The binder covers a mostly helical patch on a nucleotidyltransferase from Ignavibacteriales, where acidic side chains lie beside valines and a tyrosine. It is a nanobody, with binding loops CDR1, CDR2 and CDR3. All structures and binding outcomes here are computed predictions, not measurements.

Target sequence: MKKELEYSIKKFEAACLRLTEGVNSVKDDLDKDGVIQRFEFTFELLWKTVKLYLEERGILCKSPKDCLQQAFKYGMISDEQVYLNMLNDRNRTSHLYDQSTSEEIYTNIKSNYVEAISYLLVKIKTD

Starting nanobody: QVQLVESGGGSVQAGGSLRLSCAASGNPKNILRMGWFRQGPGKEREGVASIRIFSGLTYYTDSVKGRFTISQDNAKNTIYLQMNSLKPEDTAMYFCAGTSSFRSRNLNPEDYKYWGRGTQVTVSS

Backbone model:
């Protein structure tokens, strides 16, 4: 049980590092697409790591939304809305979209989501 | 209660450099973003530079880009502002500030909750 969570945390941390490096090195639109792709992967690891973290504490959750809501109720995160916005933008990346949608999602990742992801990683690691 | 203490202000001639420090104490672990703000004579307080503690991303007002660098030492709960190529227009009281909100705008003083007392920077021509 603890080994599964440890492994999930290590993968999540590695994904966070790559996402942050991507944001810090963007030069063109192709780089922005790469950041969005890293965000998708990082978000999957985020909610799955939260799920394992909560399970060790006797809290079960079944979906990304449910797990984020339970994380808020448990006190892992103090601002539920930024994480729900993250889920919404993650879902938007799997639809056909125009350039303005890609730019909006990239801007949200850079402006808010990297910070929120990094905060949650630190909270999980220092608990 | 969070306390912020600035140091490093002083007088310098145009073209010179100064480095400001701001140490956070009193349970600062929930501070998400810290920044430097300044208020010149007869002016409103304006954002200069800010940093997101957990991601390391930095933001600057246009007039200081390329001249000022914000940085952090998380082990010491301290941020810095390296100010190079100083101009008389940079003369101001410089304040350190912090916020615990993900919704704070990077350089808007209204969005910061914790404030230091400020340190004077004077740049002579």
């Amino acid at each position: 049980m603890k080994k599964e969570l440890e492994y999930s945390i290590k993968k999540f941390e590695a994904a966070c590092l790559r996402l942050t490096e991507g944001v810090n090195s963007v030069k063109d639109d192709l780089d922005k697409d790469g950041v969005i792709q890293r965000f998708e992967f990082t978000f999957e690891l985020l909610w799955k790591t939260v799920k394992l973290y909560l399970e060790e504490r006797g809290i079960l959750c079944k979906s990304p939304k449910d797990c984020l809501q339970q994380a808020f109720k448990y006190g892992m995160i103090s601002d539920e809305q930024v994480y729900l916005n993250m889920l919404n933008d993650r879902n938007r990346t799997s639809h056909l979209y125009d350039q303005s949608t890609s730019e909006e999602i990239y801007t949200n990742i850079k402006s808010n989501y990297v910070e929120a992801i990094s905060y949650l990683l630190v909270k999980i690691k220092t608990d | 209660q969070v306390q912020l203490v600035e140091s490093g202000g002083g007088s310098v001639q145009a073209g010179g450099s100064l480095r400001l420090s701001c140490a956070a104490s009193g349970n600062p672990k929930n501070i998400l973003r810290m920044g430097w703000f300044r208020q010149g004579p007869g002016k409103e307080r304006e954002g200069v530079a800010s940093i997101r503690i957990f991601s390391g991303l930095t933001y600057y007002t246009d007039s200081v880009k390329g001249r000022f660098t914000i940085s952090q030492d998380n082990a010491k709960n301290t941020i810095y502002l390296q100010m190079n190529s100083l101009k008389p227009e940079d003369t101001a009281m410089y304040f350190c500030a912090g916020t615990s909100s993900f919704r704070s705008r990077n350089l808007n003083p209204e969005d910061y909750k914790y404030w230091g007392r400020g340190t004077q920077v004077t740049v002579s021509s």

Numbering runs sequentially along each chain, not by an antibody scheme. At the start, the binder's L32, F54 and F102 rest against target Y119. Its R33 and R52 form salt bridges with target E115, and its R103 pairs with target D79.

Problem: How is the L107F candidate predicted to fare compared with the starting design?

Solution: It fares better and becomes the current lead. Neither leucine nor phenylalanine at this CDR3 position keeps steady contact with the target. Binder R33 gains a hydrogen bond to target N112, so the benefit may be indirect.

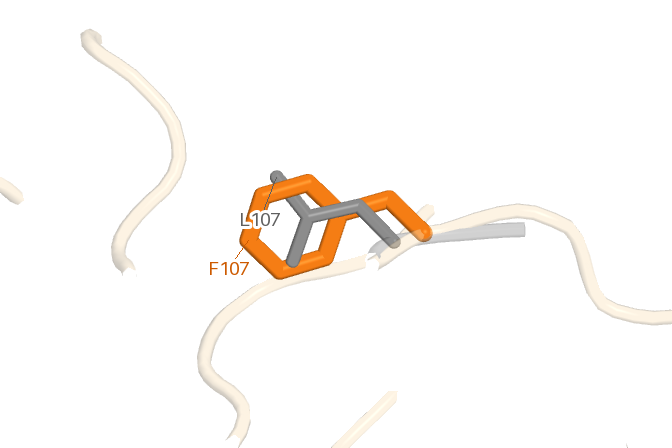
L107F is shown with the old side chain gray and the new one orange; target residues, blue in close-ups, are too distant to appear. Here and below, any dashes link polar atoms that lie close in one sampled model; some don't hold up in repeat predictions, and the text doesn't count them.

Problem: Is the binder improved by F102Y?

Solution: It appears not; predicted binding worsens sharply. In CDR3, F102 nestles against target D79, V82, E115, A116 and Y119, whereas the tyrosine candidate cannot be placed reliably. The site may have no room for an added polar hydroxyl.

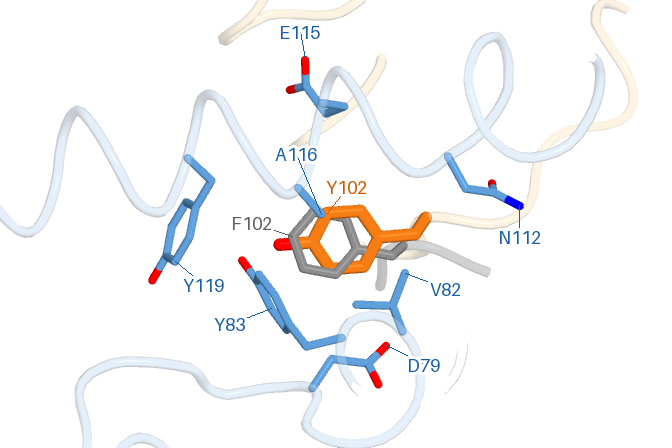
F102Y is shown with target D79, V82, E115, A116 and Y119.

Problem: Is predicted binding diminished in the F102G candidate?

Solution: Yes, greatly. Glycine removes the ring that lies against target V82, A116 and Y119, and no dependable binding arrangement emerges. Lost nonpolar packing and a floppier loop are plausible causes.

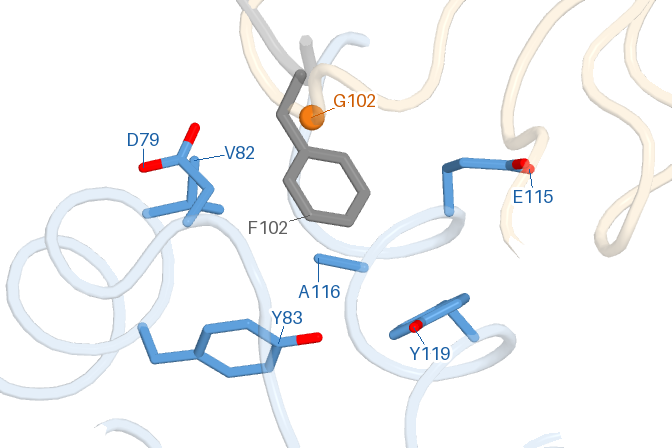
F102G is shown with target D79, V82, Y83, E115, A116 and Y119.

Problem: Should the L57Y candidate be considered a downgrade from the current lead?

Solution: Yes, a predicted downgrade. In the current lead, L57 of CDR2 leans on target V114. Tyrosine may be too bulky for that nonpolar contact, though the candidate's placement is too uncertain to tell.

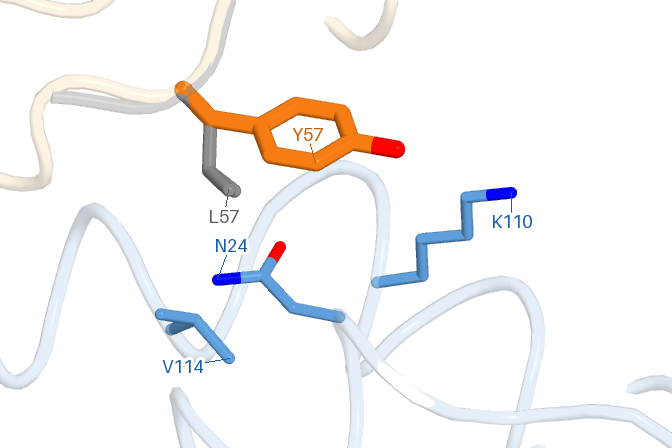
L57Y, laid onto the earlier design's pose, is shown with target N24, K110 and V114.

Problem: How does F54M fare against the current lead?

Solution: It fares far worse in the prediction. The CDR2 ring of F54 covers target S118, Y119 and V122, and with methionine no reliable fit is found. A flexible chain, although nonpolar, seems a poor substitute for a broad, flat ring.

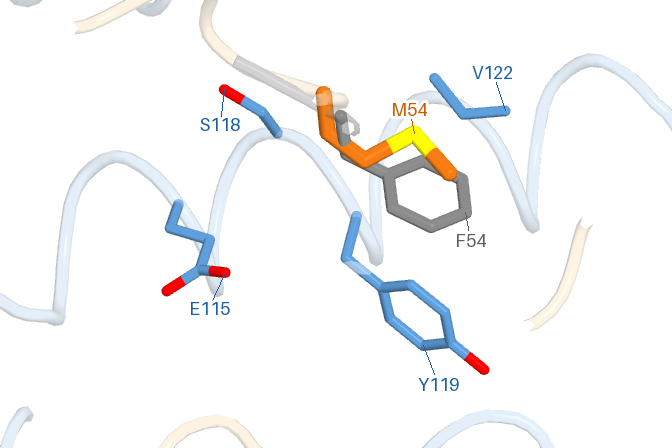
F54M is shown with target E115, S118, Y119 and V122.

Problem: Does R52N improve the binder?

Solution: It appears not; modelled binding is much worse. In CDR2, R52 hydrogen-bonds to the backbone of target S111 and lies along target E115 in a salt bridge. The asparagine candidate has no trustworthy placement, leaving it unclear whether losing arginine or introducing asparagine does the harm.

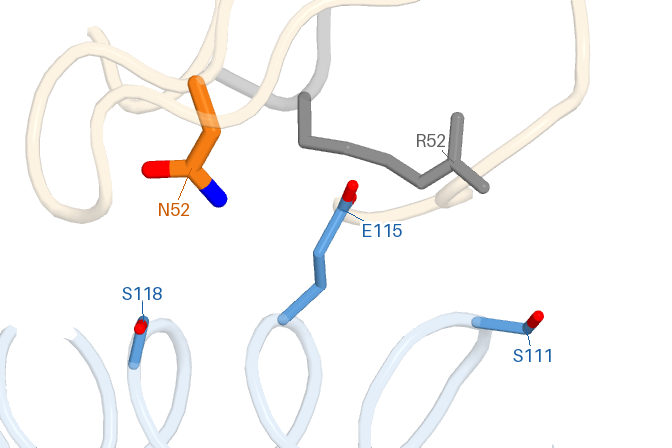
R52N is shown with target S111, E115 and S118.

Problem: Is binding to the target diminished by F54V?

Solution: Yes, predicted binding is diminished. Valine is probably too short to span target S118, Y119 and V122 as phenylalanine does, although its own contacts are uncertain. The current lead still carries only L107F.

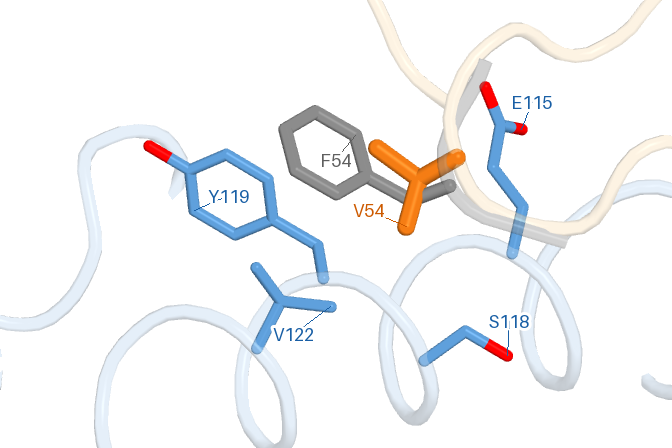
F54V is shown with target E115, S118, Y119 and V122.

Problem: Should R52G be considered a downgrade?

Solution: No, it is a large predicted upgrade and joins the current lead. Glycine only grazes target E115, giving up arginine's salt bridge and its bond to target S111. Binder R33 also loses its contacts with target N112 and E115.

In exchange, the backbones of binder I53 and F54 hydrogen-bond to E115, and F54 settles against it. Removing the side chain may give CDR2 the room or flexibility to offer its backbone to the glutamate, which asparagine presumably cannot provide.

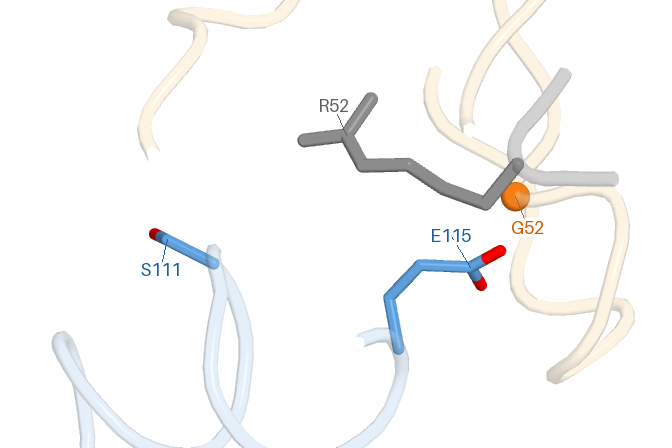
R52G is shown with target S111 and E115.

Problem: How does the L32V candidate compare with the current lead?

Solution: It is predicted to fare better, and the mutation is kept. In CDR1, leucine rests on target Y119, while valine just brushes target E115. Binder F102 trades contact with target D79 for E115, and binder R103 reaches target Q81. The gain may come from this resettling of CDR3.

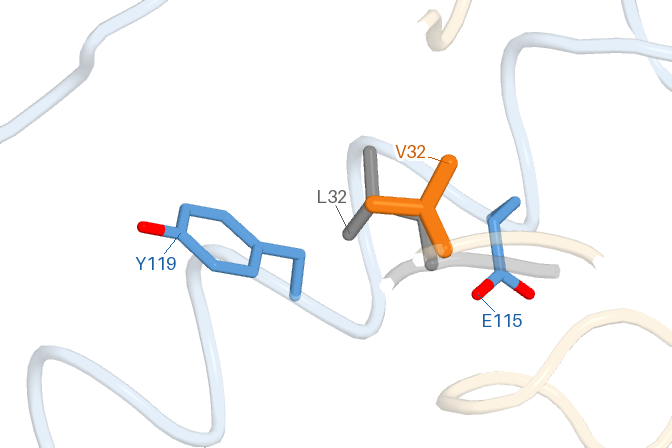
L32V is shown with target E115 and Y119.

Problem: Is the binder improved by N106K?

Solution: It appears not; computed binding worsens. Both side chains at this CDR3 position only skim target S111. Binder F102 regains target D79 but loses a backbone hydrogen bond to target N112, and binder R103 leaves target Q81, suggesting an unfavorable shift of the loop in this setting.

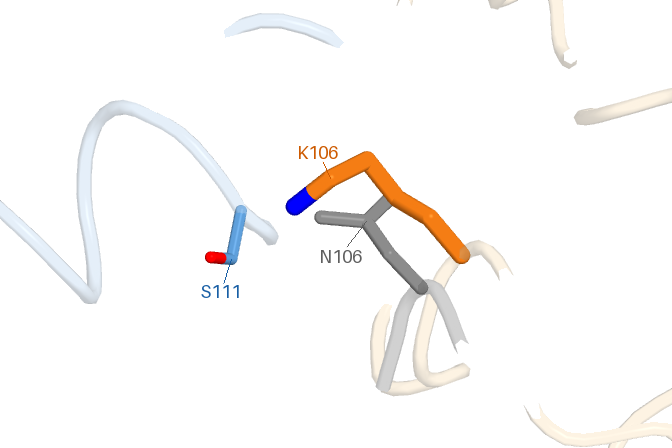
N106K is shown with target S111.

Problem: Is predicted binding diminished in the N30D candidate?

Solution: No, it is about the same, and the current lead stands. Neither residue at this CDR1 position holds a lasting contact with the target, which may be why the added negative charge matters little.

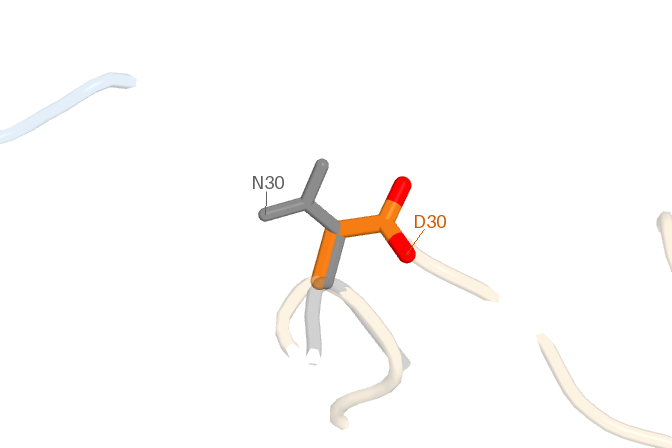
N30D is shown with no target residue near enough to draw.

Problem: Would R105N count as a downgrade from the current lead?

Solution: No, it is essentially a lateral move in the prediction and is not adopted. Neither arginine nor asparagine at this CDR3 position steadily engages the target, so the positive charge seems dispensable.

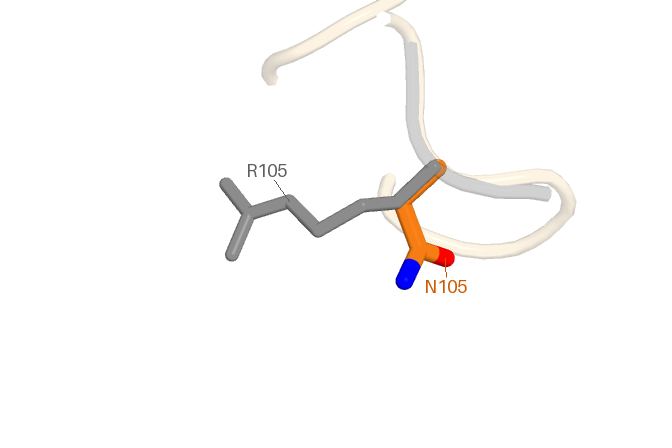
R105N is shown with no target residue in drawing range.

Problem: How is F54L expected to fare against the target?

Solution: It fares worse than the current lead. Leucine keeps the backbone hydrogen bond to target E115 and still meets target S118 and Y119, but loses the packing against E115 and V122. The ring's wider reach probably matters.

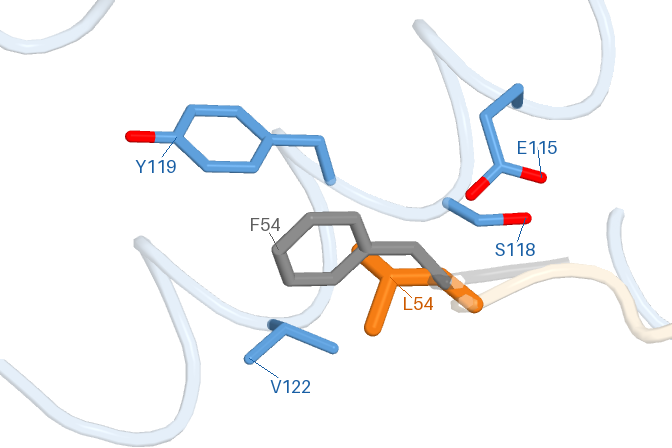
F54L is shown with target E115, S118, Y119 and V122.

Problem: Is the binder improved by N30D, R33L, S104A and N106K together?

Solution: It appears so; predicted binding improves, and all four enter the current lead. Binder position 30 stays out of contact. R33L in CDR1 gives up a hydrogen bond to the backbone of target S111, and S104A in CDR3 loses a backbone hydrogen bond to target N112; neither new residue makes steady contact. Binder K106 now lies against S111 and bonds to its backbone. Binder F102 loses its bond to N112, and binder R103 its contact with target Q81.

Since N106K alone fares worse, removing R33 may free S111 for the lysine. No single mutation can be given the credit, however.

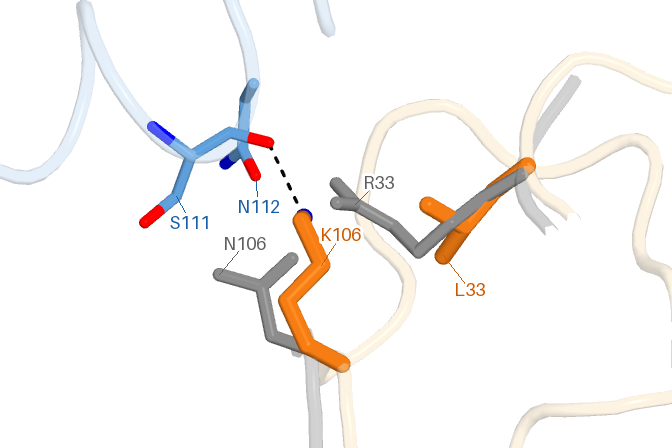
N106K and R33L are shown with target S111 and N112.

Problem: Is binding diminished in the V32I candidate?

Solution: No, predicted binding is essentially unchanged, and valine stays. Isoleucine presses against target E115 and Y119, which valine only grazes. Meanwhile binder F54 loses its packing against E115 and binder R103 leaves target V82, so gains and losses may cancel.

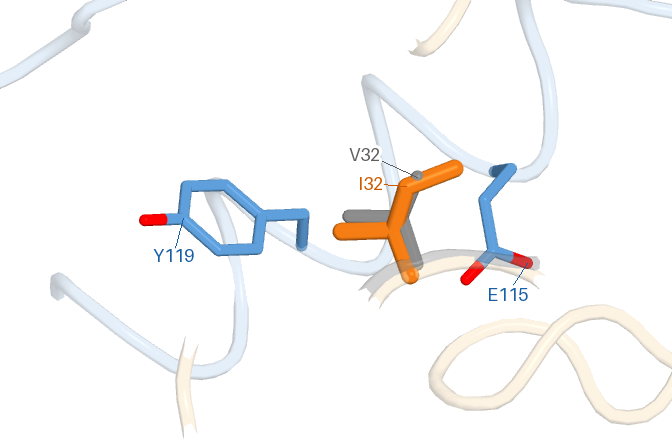
V32I is shown with target E115 and Y119.

Problem: Should F102R be considered a downgrade?

Solution: Yes, a large predicted downgrade. Arginine hydrogen-bonds to target S78 and Y119 and still lies against Y119, but forfeits phenylalanine's packing with target D79, V82, E115 and A116. Despite the nearby acids, this site seems to prefer a nonpolar ring.

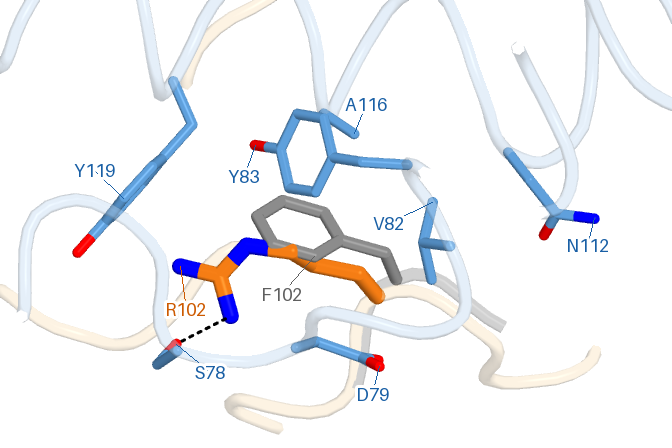
F102R is shown with target S78, D79, V82, A116 and Y119.

The best design overall carries N30D, L32V, R33L, R52G, S104A, N106K and L107F. It is predicted to bind far better than the start, and its interface is modelled with confidence.

Final nanobody: QVQLVESGGGSVQAGGSLRLSCAASGNPKDIVLMGWFRQGPGKEREGVASIGIFSGLTYYTDSVKGRFTISQDNAKNTIYLQMNSLKPEDTAMYFCAGTSSFRARKFNPEDYKYWGRGTQVTVSS

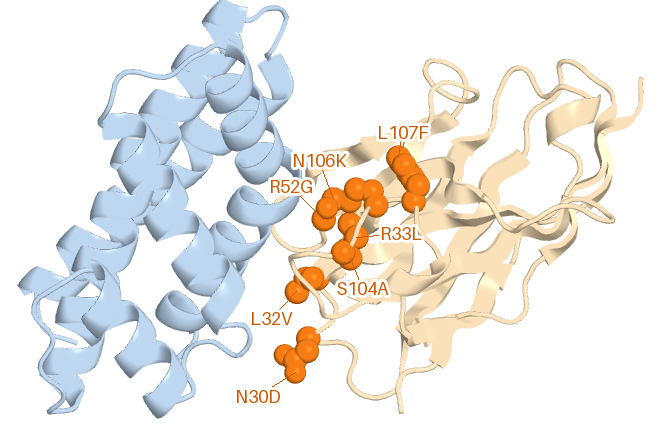
The final complex is shown with the target pale blue, the binder pale orange and the side chains that differ from the start as orange spheres.

The predictions favor phenylalanine at binder positions 54 and 102, both against target Y119, with F54 extending to target V122 and F102 to target V82 and A116. They also favor glycine at binder 52, with the backbone of I53, F54 and S55 hydrogen-bonding to target E115. Around this core, binder L57 supplies nonpolar contact with target T20, V23 and V114, binder Y59 bonds to the backbone of target K110, and binder R103 offers a positive charge to target D79. Lysine at binder 106 reaches target S111, but is favored only alongside its companion mutations.

The predictions argue against methionine, valine or leucine at binder 54, tyrosine, glycine or arginine at 102, asparagine at 52 and tyrosine at 57. This surface appears to want closely fitted aromatic rings and a CDR2 backbone that meets target E115 directly, even at the cost of salt bridges.